The target is the bacillithiol system protein YtxJ, from unclassified Bacteroidota.

Target sequence: MKWIEINNTRELEQFLANADKTQPLIIFKHSTRCSVSRMSKQLFEGEWKNDKEVYLINVVENRETSNSVASKFGIQHESPQILVIKNGRCIYDASHSMIDANTVSGYM

Starting minibinder: QNIDFSKIDASPFSEKELLYMLEVSFELAITLGEILDFESPEDPTIYDNVINLIRWIKKQIREIEAAQ

Modelled complex:
Amino acid sequence: MKWIEINNTRELEQFLANADKTQPLIIFKHSTRCSVSRMSKQLFEGEWKNDKEVYLINVVENRETSNSVASKFGIQHESPQILVIKNGRCIYDASHSMIDANTVSGYM
Amino acid sequence: QNIDFSKIDASPFSEKELLYMLEVSFELAITLGEILDFESPEDPTIYDNVINLIRWIKKQIREIEAAQ
């Protein structure tokens, strides 16, 4: 699978603006200093069997970008957290042990 | 040593037993991850094996549910 890092709010807006509105855009919020987040990301990587890229926000290094996602979509910030964005709306989110690649694949 | 879970027969385990094993394995992986942060061990093989066990358990549960 392929991760695409979102490093600032400008990149976030560009990725959202350029997204095919009929295709989901998937954002994974990851804390590099949290064992729960590292475990969740590793499990997701091993179970994701889709060719679609997943966007990654390092919440330790990019707090402003992470907070922008929460405010833009009205979804309380968590880490780890996955968000499925379609048609400019968050249609699914999950945090911590609820993050599951097979579930997310169901929104593709 | 890395364990190859693809060779393990799941037929002895019910879905309920697999769900319990999953819960326990999650807690173990979290604990092992915290130990790795604190101790900085040279070999993360036990942690990696628990991660692969979790993947195997989740696959078995999906297969049972798909057969229903």

Every structure and outcome here was predicted by computation; nothing was measured.

The first round made the edit L19E in the binder's first helix, where L19 had no steady contact with the target. It was predicted to be strongly beneficial and became the current lead. E19 only grazed target M98, but the binder shifted: its L22 now met target S97, and its F26 gained target V36 and S40. Some contacts were lost, including the salt bridge from binder D37 to target R38. Trading an unengaged hydrophobic side chain for a charged one may have favored this new seating.

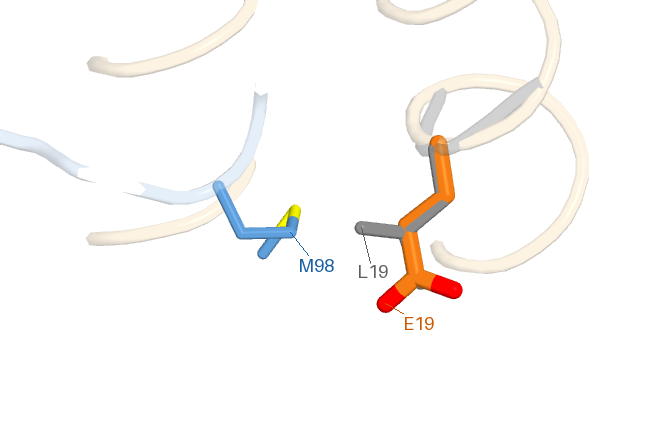
L19E near target M98, with the old binder laid onto the new pose, the old side chain gray, the new one orange and target residues blue. These views use one predicted model apiece and draw its polar contacts as dashes; a bond that most other predictions lack is treated as absent in the text.

The next round tried P44A in the second helix, at a proline that made no lasting target contact. The calculation was neutral, and the lead stayed as it was. Alanine was equally unengaged, so the interface had little to gain or lose directly.

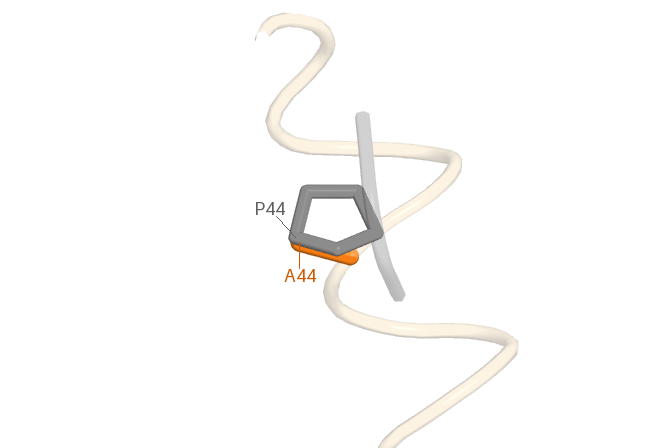
P44A, with no target residue close enough to draw.

L22F, F26L and I30F were then combined along the first helix. L22 had touched target S97, F26 had lain against target V36, M39, S40, L43 and S97, and I30 had met target S35, V36 and M39. The variant underperformed badly in silico and could not be placed reliably on the target. Redistributing bulk along this face may have spoiled the fit, though no single edit could be blamed.

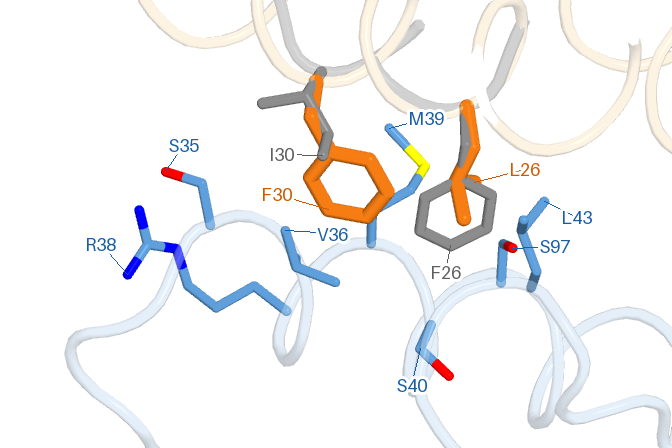
I30F and F26L laid onto the earlier pose, with target S35, V36, R38, M39, S40, L43 and S97.

L22I alone altered the leucine resting against target S97. It was strongly disfavored, and the binding mode became uncertain. Isoleucine is the same size as leucine but branches next to the backbone, so shape or helix preference probably mattered more than hydrophobicity.

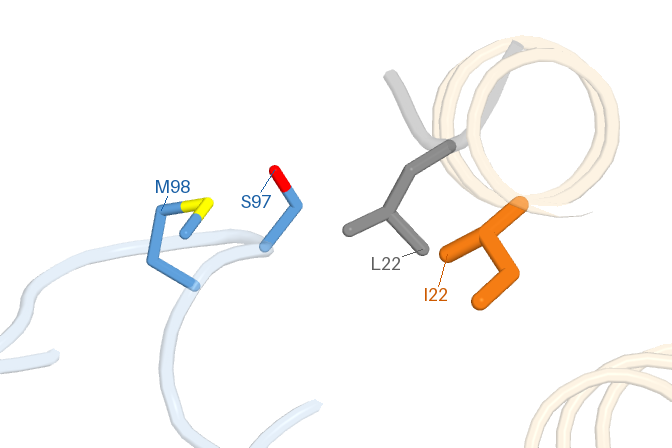
L22I beside target S97 and M98.

The following round combined E19I, L22W and R55A. E19 had brushed target M98, L22 had touched target S97, and R55, in the second helix, had formed a salt bridge with target E47. The set was predicted to be deleterious. W22 kept the S97 contact and A55 still touched E47, without the charge pairing, while I19 made no steady contact. Binder D37 regained its salt bridge to target R38, but binder F26 lost target V36, S40 and L43. This partly resembled the starting interface, perhaps because position 19 was hydrophobic again, although the edits were not separated.

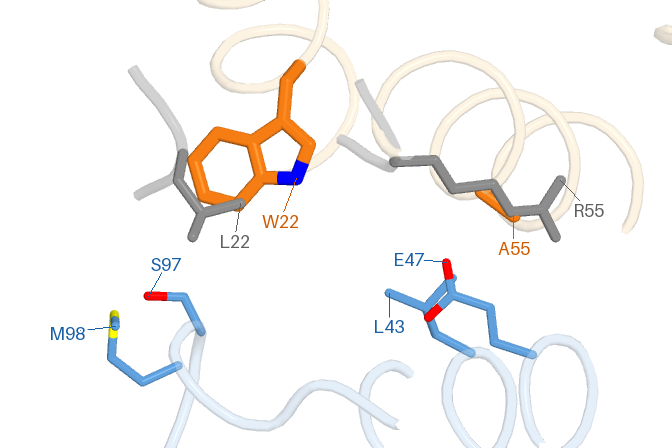
R55A and L22W with target L43, E47, S97 and M98.

Y47T replaced a second-helix tyrosine that leaned on target M39 and hydrogen-bonded to target Q42. The calculation disfavored it heavily and found no dependable arrangement of the complex. Threonine keeps a hydroxyl, but probably lacks the reach and broad ring surface to serve those partners.

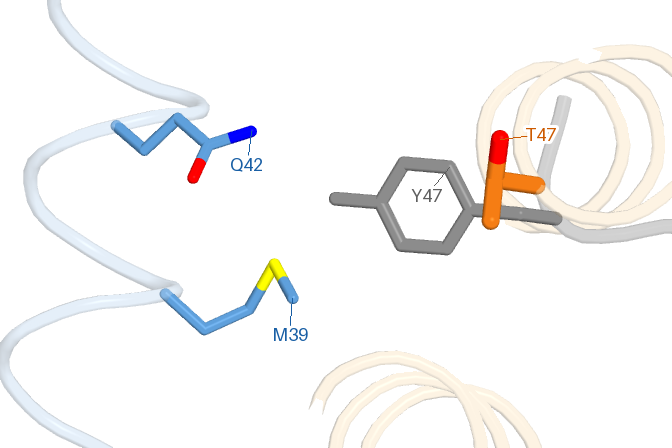
Y47T laid onto the earlier pose, with target M39 and Q42.

Next came E19I, F26L and R62Y. E19 had skimmed target M98, and F26 had covered the patch around target M39. R62, late in the second helix, had made a salt bridge with target D100 and touched target N102. This variant fell far below the current lead in silico, with its placement unresolved. Losing the charge pairing was one plausible cause, but either first-helix edit could have contributed.

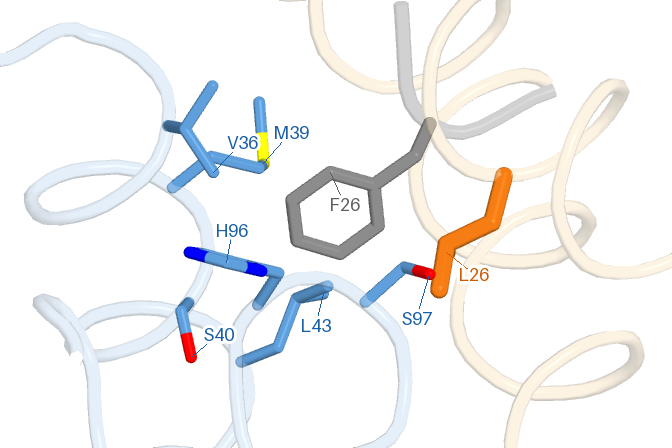
F26L laid onto the earlier pose, with target V36, M39, S40, L43, H96 and S97.

Another round brought together L22K, F26H and I30F, at the residues that had spanned target S97 and the helical stretch from S35 to L43. The predicted effect was severely deleterious, and no trustworthy complex emerged. I30F had now appeared in two such variants, suggesting limited room near target V36 and M39, but it was never tested alone.

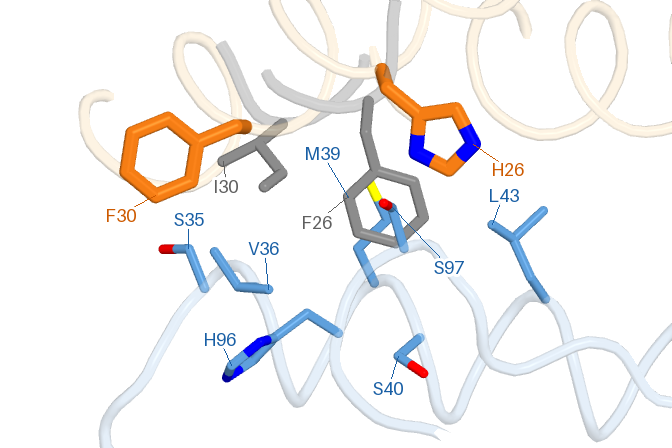
F26H and I30F with target S35, V36, M39, S40, L43, H96 and S97.

E19L, E23M and Y47F followed. The two glutamates had lightly touched target M98 and S97, respectively, while Y47 had engaged target M39 and Q42. The variant was strongly disfavored and had no well-defined position on the target. Phenylalanine cannot make tyrosine's side-chain hydrogen bond, but the set also reversed the favorable L19E edit and removed another charge, so the hydroxyl's value remained unknown.

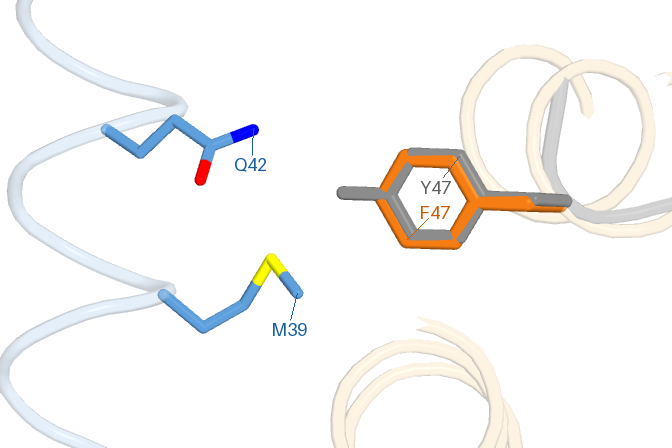
Y47F laid onto the earlier pose, with target M39 and Q42.

R62L changed only the arginine that paired with target D100 and lay against target N102. It underperformed by a wide margin in silico. The leucine settled against target M98 instead, while binder K58 lost its packing with target D100 and binder Y47 came away from target M39. A long, positive side chain apparently suited this polar, acidic site better than a hydrophobic one.

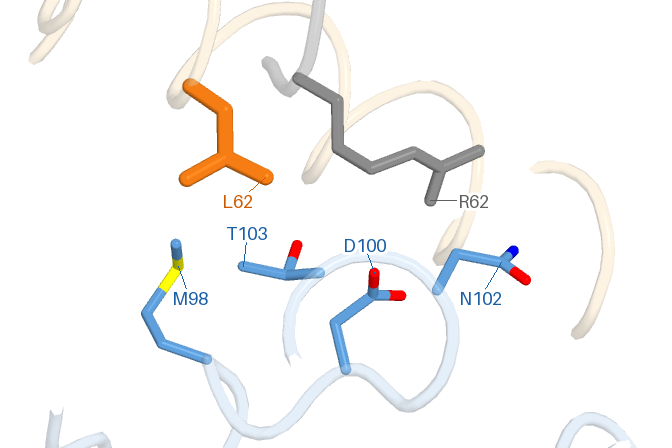
R62L with target M98, D100, N102 and T103.

The next round joined A29L, R55A and R62K. In the first helix, A29 had sat against target M39, while the arginines had paired with target E47 and D100, respectively. The combination was predicted to be highly deleterious, leaving the docking in doubt. Keeping a positive charge at 62 was not enough in this company. Leucine may have crowded M39, alanine may have offered too little surface, or lysine may have imitated arginine poorly.

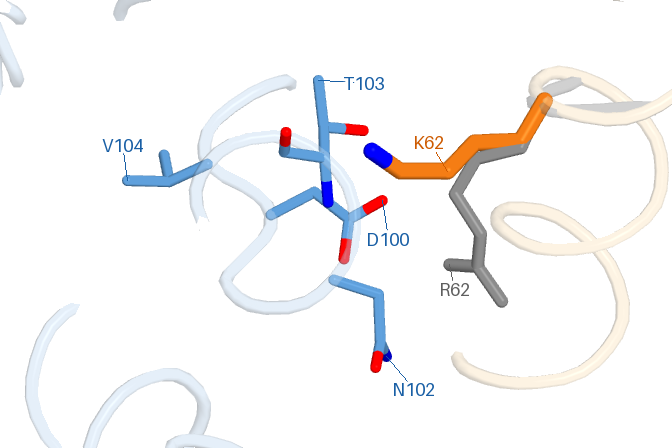
R62K laid onto the earlier pose, with target D100, N102, T103 and V104.

Y47V returned to the tyrosine that contacted target M39 and Q42. The calculation came down firmly against it, again without a credible binding mode. Like threonine, valine is short and branched near the backbone. Since a polar and a nonpolar version both fared poorly, the position probably needed tyrosine's size and reach.

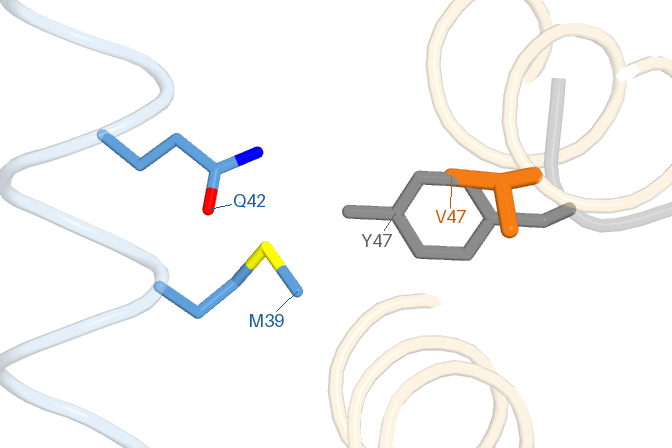
Y47V laid onto the earlier pose, with target M39 and Q42.

F26K, R55I and W56F were then made together. F26 had touched target V36, M39, S40, L43 and S97, R55 had paired with target E47, and W56 had no regular target partner. The variant outperformed the current lead in silico and replaced it, carrying all three edits forward. The binder shifted, leaving K26 against only target M39 and I55 across target L43, G46 and E47, while F56 stayed unengaged. Binder I30 and G33 gained backbone hydrogen bonds to target S35 and R38, respectively, and binder F38 met target R38. Binder L22 left target S97, and binder Y47 lost its packing with target M39. Isoleucine plausibly suited the surface offered by a leucine and a glycine, but no edit could take individual credit. Evidently, neither the ring at 26 nor the salt bridge at 55 was indispensable.

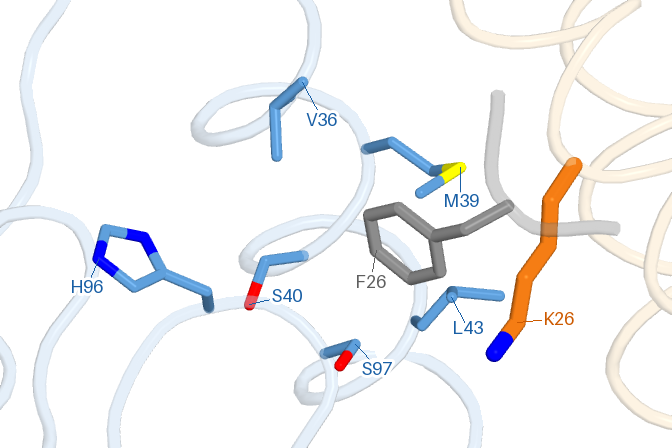
F26K with target V36, M39, S40, L43, H96 and S97.

A29K, G33E and I55T came next. A29 had touched target M39, the first-helix G33 had made a backbone hydrogen bond to target R38, and I55 had covered target L43, G46 and E47. These edits were strongly disfavored, and the complex could no longer be modelled with confidence. Large charged side chains may not have fitted where small residues approached the target, and threonine offered less nonpolar surface than isoleucine.

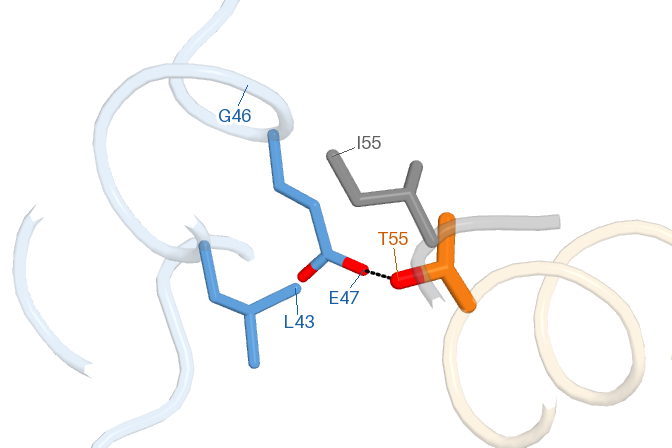
I55T with target L43, G46 and E47.

P44A was tried again on the current lead, where the proline still had no steady target contact. This time it was predicted to be beneficial and was kept. Alanine also stayed clear of the target, and binder G33 lost its hydrogen bond to target R38, so the contacts did not explain the gain. A subtle backbone effect was possible, though it would have depended on the intervening edits.

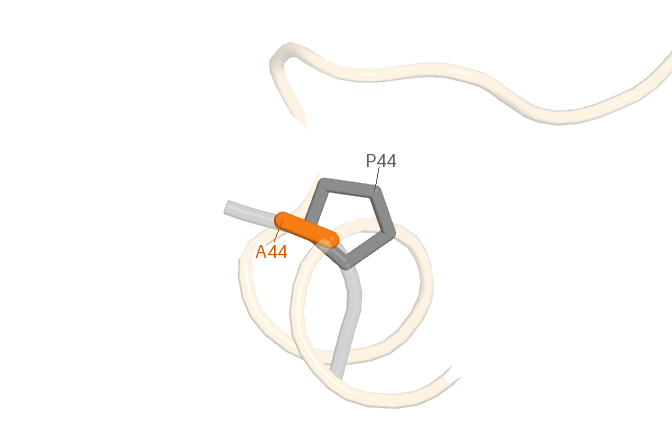
P44A, with no target residue within drawing distance.

I54V shortened a second-helix residue that rested on target L43. Its predicted effect was neutral, and the lead was unchanged. Valine still reached L43, suggesting that isoleucine's extra carbon added little.

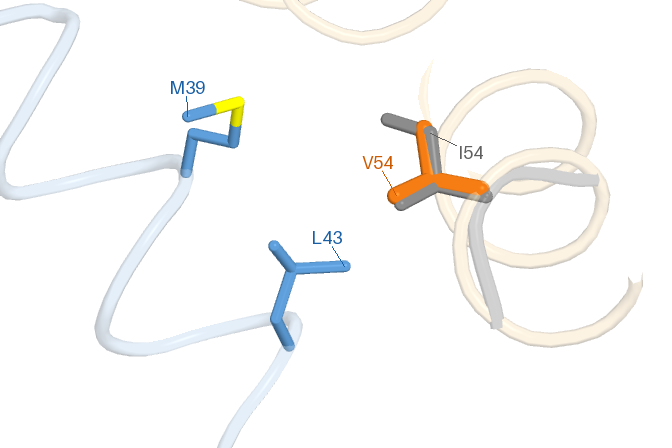
I54V with target M39 and L43.

The best design overall carried L19E, F26K, P44A, R55I and W56F. It far outperformed the start in silico and had a confidently predicted interface.

Final minibinder: QNIDFSKIDASPFSEKELEYMLEVSKELAITLGEILDFESPEDATIYDNVINLIIFIKKQIREIEAAQ

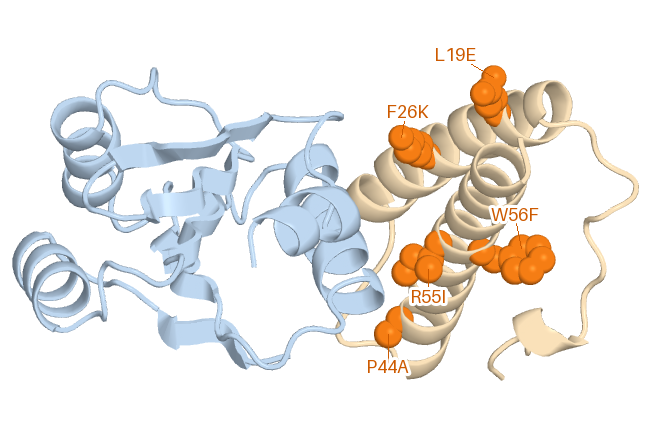
The final complex, with the target pale blue, the binder pale orange and side chains that differ from the start as orange spheres.

For this target, the predictions favor nonpolar coverage of the helix bearing V36, M39 and L43. Binder A29, I30, I51, I54 and I55 supplied it, with K26 also touching target M39 and valine tolerated at 54. They favor tyrosine at binder 47, which finally lay against target R38 and Q42 and hydrogen-bonded to the backbone of target M39. They also favor long, positive side chains at binder 58 and 62: K58 paired with target E47 and D100, while R62 paired with target E47 and touched target N102. Away from the core, glutamate was preferred over leucine at binder 19, and alanine at 44 helped in the later design.

The calculations argue against short, branched residues at binder 47, leucine at 62 and, in the earlier pose, isoleucine at 22. Enlarging binder 29, 30 or 33 also looks risky, though that evidence came only from combined edits.